The target is a rhodanese domain-containing protein from the marine alga Emiliania huxleyi, and the chain modelled here may be one domain of it. Rhodanese domains are best known for sulfur-transfer chemistry.

Target sequence: MVVASAPPPPLLPPHLEDLREELESGEAQLFDVREPGEAAMGMLRSADLVPLSALERGLQKAQIVERYPQVDPARLTYVHCAAGIRVHPATALLQQAGFERVVPLQEGYAALLQYGFEPKEEE

The site combines several kinds of surface. Target helices contribute H15, D18, E22, I85, H88, P89, T91, A92 and Q95; strands contribute Y78, V102, V103 and P104; loops contribute L76, G84, R101, L105 and Q106. It therefore offers greasy patches, two acidic residues and a scattering of polar groups.

The binder is a 63-residue minibinder that meets this site with two helices.

Starting design: QSLSSREKEEMRPILEDILPILYSEIKEVNRIILSGKASKADEIRESELHQAIYSVQKAIAAL

The predicted pose of the binder on its target:
């Protein structure tokens, strides 16, 4: 009997196929720009929390790397939020903060979860 | 197979000039959506604007 690993994720639109592949290879990184209260209810495994409110208060690349040492400001950076609205001001502020390659996602946390991006585990 | 350095320098301001237009459009559509009065056409337009912004930002990121 062929017992396959977990079933393949749902069919992805091309931009989410790109996202998955680029995250898996380490070519990209992902920021969740929701507020901490939202993130406390769940985050994607691949995401680091960089709240829009902190960006609005002037958070810079050096502070982000200090908190998340694996982050590279030159790496392709995707951003997501809850509803695809906050990602646009977040993209602009991240670029002003020194992130060179920032791409906003329309899909928020719930949509990405439904497309098969894995959540962080809670203990 | 990529653009030359000169072609990249010429292309970047063109792509960057498109973004304010797209952001102005999506800001208006988002206002309608947040009001709770969005039509199906408004939702389609928002998705199209998201895809356009994504494509432009992805292209800039590749320069």
């Amino acid at each position: 009997m062929v017992v396959a690993s977990a079933p393949p994720p749902p069919l992805l639109p091309p931009h989410l196929e790109d996202l998955r592949e680029e995250l898996e290879s380490g070519e990209a990184q992902l920021f969740d720009v929701r507020e901490p209260g939202e993130a406390a209810m769940g985050m994607l495994r691949s995401a680091d929390l960089v709240p829009l409110s902190a960006l609005e208060r002037g958070l810079q690349k050096a502070q982000i790397v200090e908190r998340y040492p694996q982050v590279d400001p030159a790496r392709l950076t995707y951003v997501h939020c809850a509803a695809g609205i906050r990602v646009h001001p977040a993209t602009a502020l991240l670029q002003q903060a020194g992130f060179e390659r920032v791409v906003p996602l329309q899909e928020g946390y719930a949509a990405l979860l439904q497309y098969g991006f894995e959540p962080k585990e809670e203990e | 197979q990529s653009l030359s350095s000169r072609e990249k320098e010429e292309m970047r301001p063109i792509l960057e000039d498109i973004l304010p237009i797209l952001y102005s459009e999506i800001k208006e559509v988002n206002r309608i959506i947040l009001s709770g009065k969005a039509s199906k056409a408004d939702e389609i337009r928002e998705s199209e604007l998201h895809q356009a912004i994504y494509s432009v930002q992805k292209a800039i990121a590749a320069l």

On helix 1 of the binder, Y23 and I26 packed against the target's H88, while N30 and L34 packed against its I85. On helix 2, H50 hydrogen-bonded to H88 and the backbone of G84, I53 packed on H88 and P104, and Y54 packed on H15 and V103. Further along, Q57 hydrogen-bonded to Q95, K58 formed a salt bridge with E22, and the backbone of A61 hydrogen-bonded to R101. Both the structures and the effects on binding described here come from a structure prediction model; none was measured in a laboratory.

The first step tried Y23F on helix 1 of the binder. It ranked worse than the starting design, which stayed the running best. Y23 had packed on the target's H88, and with phenylalanine the model gave no placement firm enough to read contacts from. The edit removes only a hydroxyl, so that polar group probably matters here, although no hydrogen bond from it was seen.

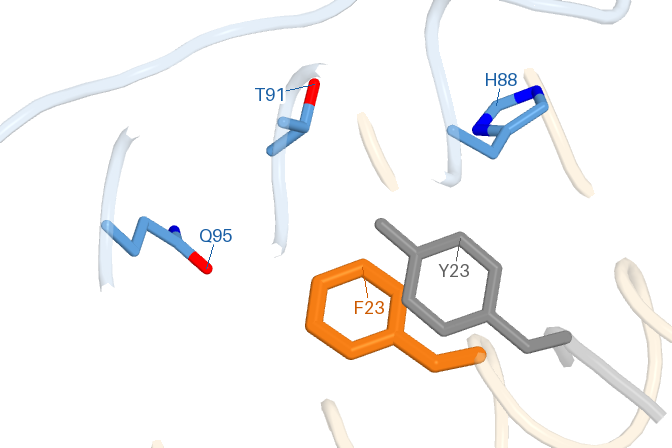
Y23F in close-up, with the old side chain in gray, the new one in orange and the target's H88, T91 and Q95 in blue. The close-ups each come from a single predicted structure, whose polar contacts are dashed; the text follows the consensus of the predictions, so the two can differ.

The next step was Q57G, on helix 2. The predicted effect was strongly negative, and the edit was dropped. Q57 had hydrogen-bonded to the target's Q95 and packed on V103 and P104. Glycine has no side chain with which to do either, which likely explains the loss of a confident placement.

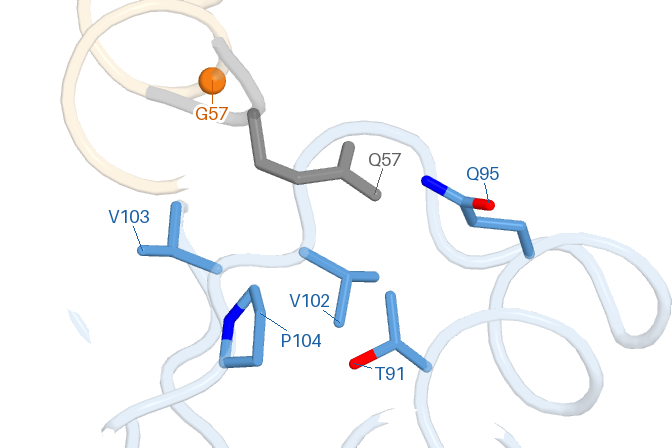
Q57G in close-up, beside the target's Q95, V103 and P104, with T91 and V102 also drawn.

E16K followed, reversing a charge on helix 1. It was predicted to be beneficial and was carried forward, so the running best now had K16. Neither the glutamate nor the lysine held a steady contact with the target, so the contacts do not explain the gain. A longer-range effect of the charge is possible, but nothing here demonstrates it.

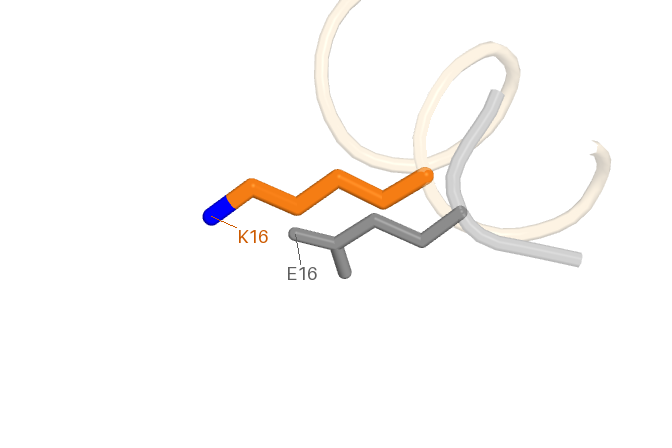
E16K in close-up, at a position with no target residue close enough to be drawn.

The fourth step replaced the lysine at position 58 of helix 2: K58G. It ranked far worse, and the running best kept its lysine. K58 had formed a salt bridge with the target's E22, hydrogen-bonded to Y78 and packed on V103. Glycine can supply neither the positive charge nor the reach, and the model lost confidence in how the two proteins fit together.

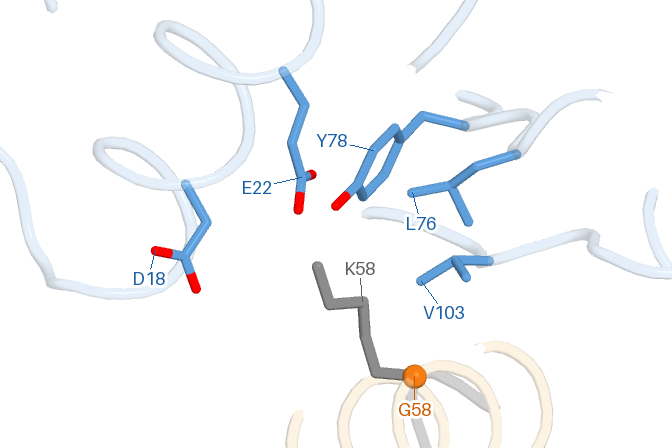
K58G laid onto the earlier design's pose, near the target's D18, E22, L76, Y78 and V103.

The same position was then changed to proline, K58P. This edit too was predicted to be strongly destabilizing for the complex, and it was rejected. The same contacts to the target's E22, Y78 and V103 were at stake, and again no dependable arrangement emerged. Proline is uncharged and also tends to disturb a helix, so the two problems cannot be separated here.

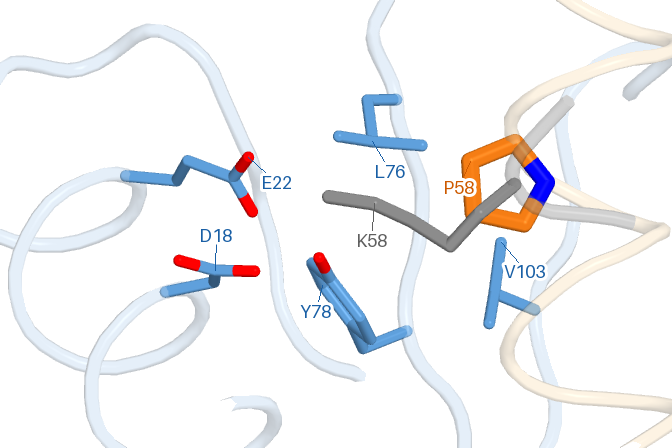
K58P laid onto the earlier design's pose, with the target's D18, E22, L76, Y78 and V103 drawn.

Attention returned to helix 1 with Y23G. The edit ranked far worse, a larger setback than Y23F had been, and tyrosine stayed. The tyrosine's packing on the target's H88 disappeared, and glycine made no lasting contact in its place. Losing the whole aromatic ring is the likely reason.

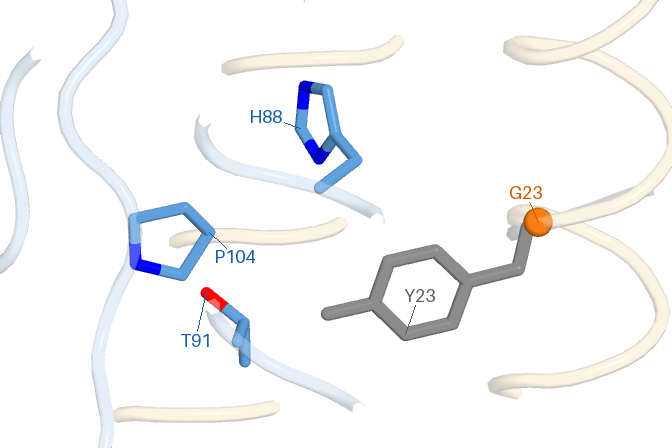
Y23G in close-up, with the target's H88, T91 and P104 drawn.

H50A came next, on helix 2. Its predicted effect was positive, and A50 joined K16 in the running best. The histidine side chain had hydrogen-bonded to the target's H88 and to the backbone of G84, and had packed on G84, H88 and Q106; alanine kept only the packing on Q106. The gain came despite fewer contacts, so those contacts do not account for it. One possibility is that the polar histidine paid more to be buried than its hydrogen bonds returned.

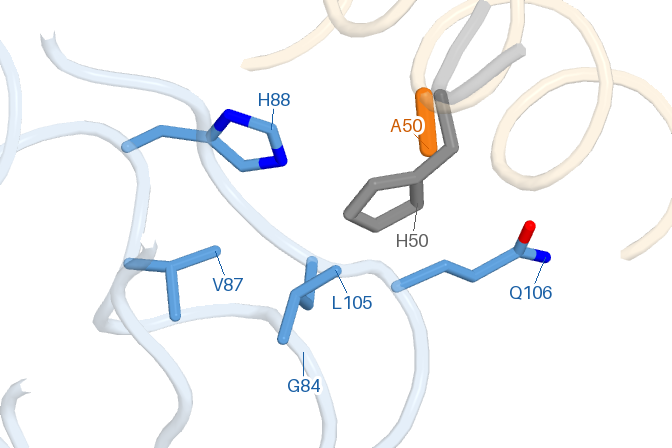
H50A in close-up, around the target's G84, V87, H88, L105 and Q106.

Position 57 was tested again, this time with Q57R. The edit was predicted to be highly deleterious, and glutamine was retained. Q57 was still hydrogen-bonding to the target's Q95 and packing on V103 and P104 in the running best, whereas the arginine variant gave no trustworthy pose. A longer, positively charged side chain probably does not suit this partly greasy spot.

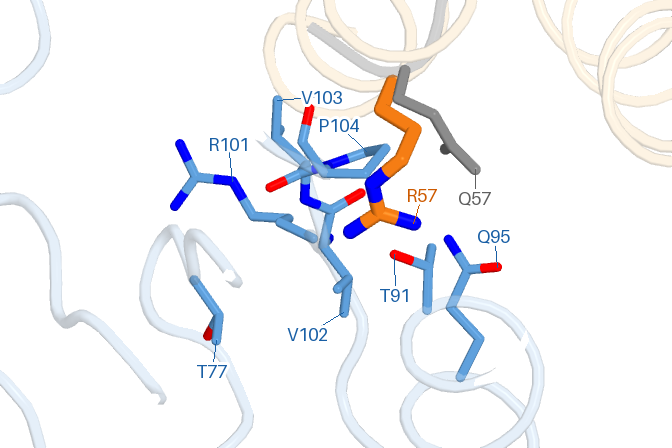
Q57R laid onto the earlier design's pose, with target residues including Q95, R101, V103 and P104 drawn.

N30F put a large aromatic residue on helix 1. It ranked worse, and the running best did not change. N30 had packed on the target's I85; F30 kept that contact and added H88, but the binder's L34 lost its own packing on I85. The bulky ring may have gained its contact at its neighbor's expense.

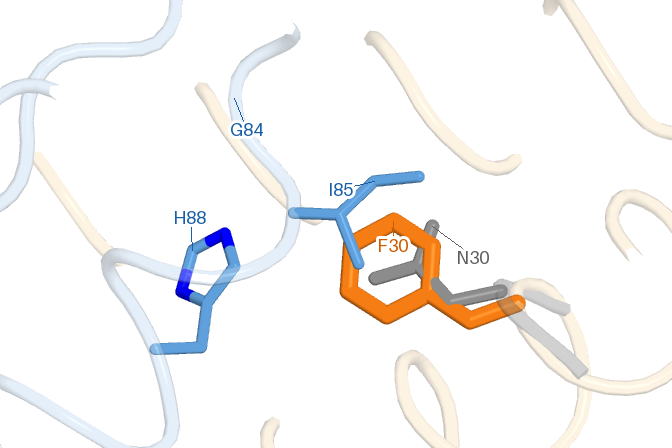
N30F in close-up, against the target's G84, I85 and H88.

A61P, near the end of helix 2, was the following edit. The predicted effect was severely negative, and alanine stayed. The backbone of A61 had hydrogen-bonded to the target's R101, and the residue had packed there as well. Proline restricts the backbone and has no backbone N–H, which could upset this region; the model offered no reliable pose to show how.

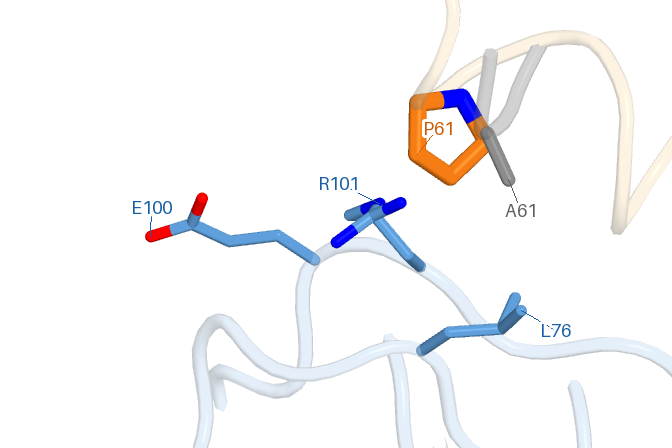
A61P laid onto the earlier design's pose, near the target's L76, E100 and R101.

The tenth edit had left the lysine at 58 untouched, and K58H now tested it with another side chain. It ranked far worse and was not kept. In the running best, K58 formed salt bridges with both D18 and E22 of the target and hydrogen-bonded to Y78. Histidine is shorter and usually carries little positive charge at neutral pH, so it is probably a poor substitute between two acids; its placement was not confident.

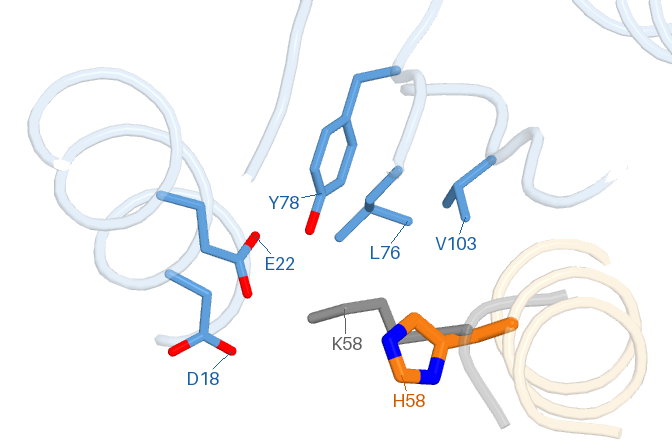
K58H in close-up, with the target's D18, E22, L76, Y78 and V103 drawn.

Q57E then swapped a neutral side chain for an acidic one of nearly the same size. It was predicted to destabilize the complex severely, and Q57 remained. The glutamine's hydrogen bond to the target's Q95 and its packing on V103 and P104 could not be traced in the variant, which had no settled pose. With size almost unchanged, the added negative charge is the likeliest culprit.

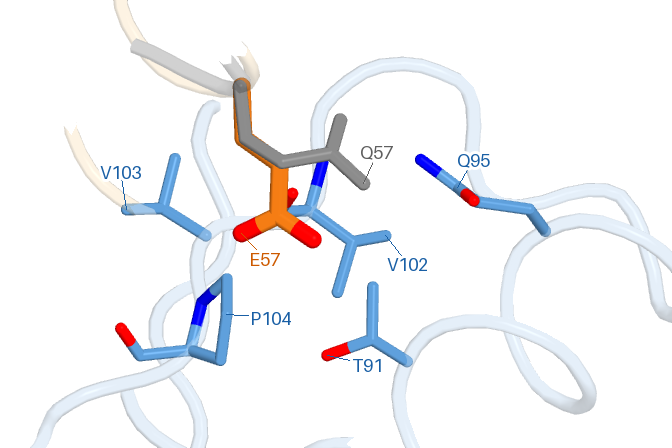
Q57E laid onto the earlier design's pose, near the target's T91, Q95, V102, V103 and P104.

Q57M offered the reverse test, a greasy side chain of similar length. It also ranked far worse, leaving glutamine in place. This time the contacts could be read: M57 still packed on the target's V103 and P104, but the hydrogen bond to Q95 was gone. That suggests packing alone is not enough here and that the polar group matters.

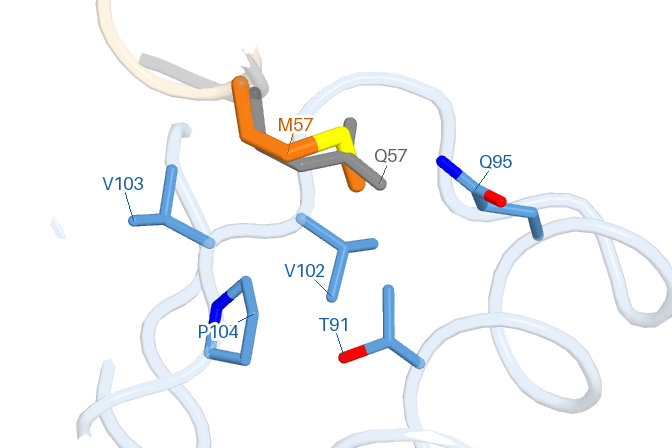
Q57M in close-up, with the target's T91, Q95, V102, V103 and P104 drawn.

Y54W enlarged an aromatic residue on helix 2. The edit was predicted to be strongly deleterious, and tyrosine was kept. Y54 had packed on the target's H15 and V103, while the tryptophan had no confident placement. Its greater bulk, the loss of the hydroxyl, or both may be to blame.

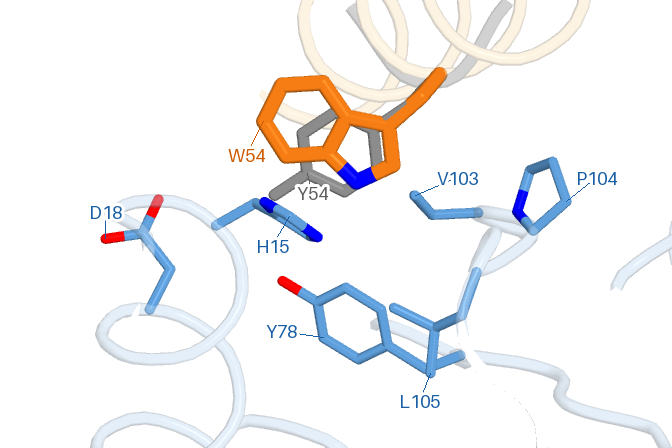
Y54W in close-up, among target residues including H15, D18, Y78 and V103.

L19A trimmed a side chain on helix 1. It ranked better and was carried forward, giving a running best with K16, A19 and A50. Neither leucine nor alanine at 19 held a steady target contact. Elsewhere, though, the binder's Y23 now packed on P89 and A92 of the target as well as H88. The smaller residue may have let helix 1 settle slightly differently, but the contacts show only that the two changes came together.

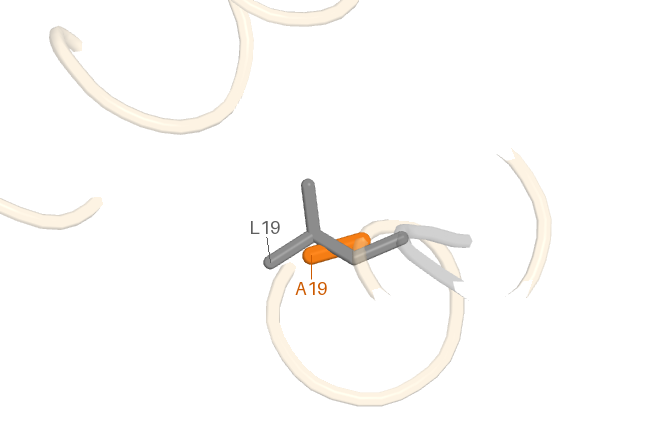
L19A in close-up, at a position with no target residue near enough to be drawn.

N30F was then tried again, on this newer background. Once more it was predicted to be deleterious, and N30 stayed. F30 again packed on the target's I85 and H88, and L34 again lost I85; Y23 also lost its packing on A92. The repeat supports the earlier reading that a large ring here displaces useful neighbors.

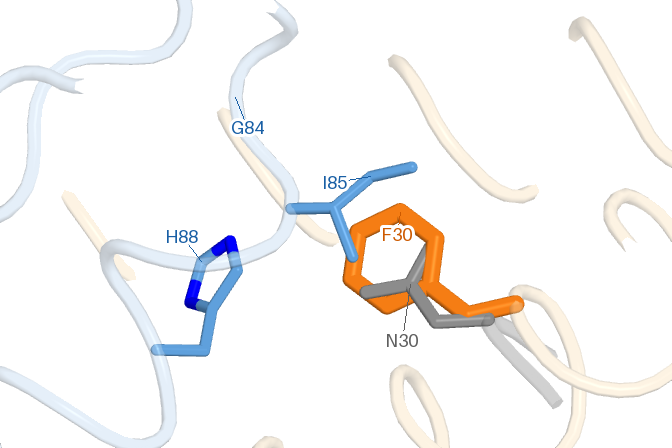
N30F on the newer background, in close-up with the target's G84, I85 and H88.

I33V, a small trim on helix 1, was the next edit. It ranked far worse, and isoleucine was retained. Both side chains made only marginal contact with the target's I85, but the binder's Y23 lost its packing on P89 and A92. The slightly smaller side chain may have shifted the helix, yet these contacts hardly explain so large a drop.

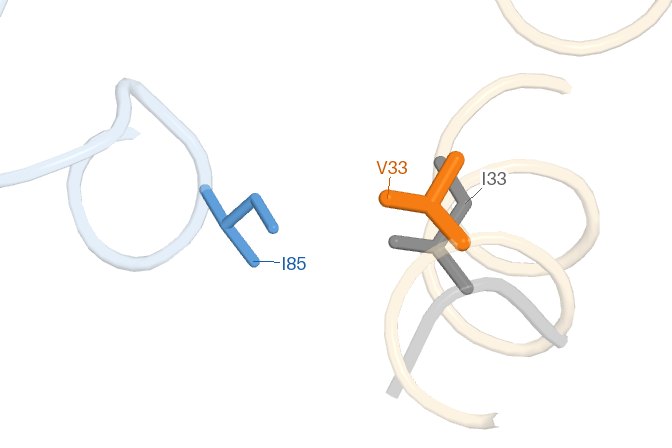
I33V in close-up, beside the target's I85.

The best design overall was therefore the one carrying E16K, H50A and L19A, and it ranked far better than the start.

Final design: QSLSSREKEEMRPILKDIAPILYSEIKEVNRIILSGKASKADEIRESELAQAIYSVQKAIAAL

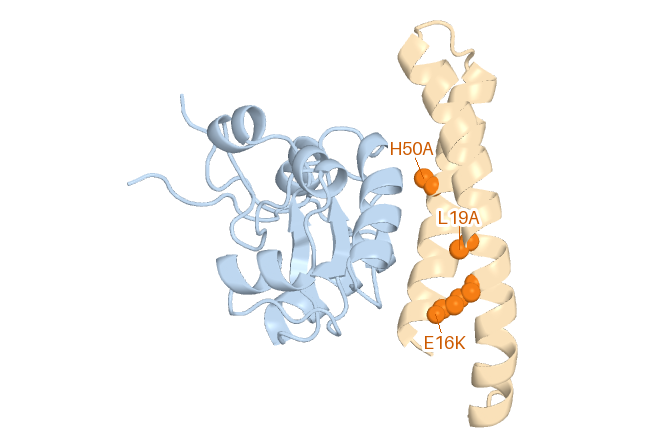
The whole final complex, with the target in pale blue, the binder in pale orange and the side chains that differ from the start as orange spheres.

Its modelled interface was confident. Besides the contacts already described, the binder's S47 hydrogen-bonded to the target's Q106, a contact that no single step accounts for.

For this target, the predictions favor a binder whose second helix carries precise polar contacts. Position 58 wants a lysine facing the target's D18, E22 and Y78; glycine, proline and histidine all failed there. Position 57 wants a neutral side chain that can both hydrogen-bond to Q95 and pack on V103 and P104, and only glutamine did so among the five residues seen. Position 54 favors tyrosine over tryptophan against H15 and V103, and position 61, beside R101, should not be proline. Position 50 does better with a small alanine near Q106 than with histidine, a reminder that more hydrogen bonds do not guarantee a better predicted complex.

On the first helix, position 23 wants a tyrosine against H88, P89 and A92: losing the hydroxyl hurt, and losing the ring hurt more. Position 30 favors asparagine over a bulky phenylalanine, which cost L34 its packing on I85 on both backgrounds. Isoleucine is preferred at 33, for reasons that remain unclear. I26, L34 and I53 also pack on the target, but no edit tested them directly. Finally, lysine at 16 and alanine at 19 were each favored without touching the target, so residues outside the interface deserve testing too, with their explanations held loosely.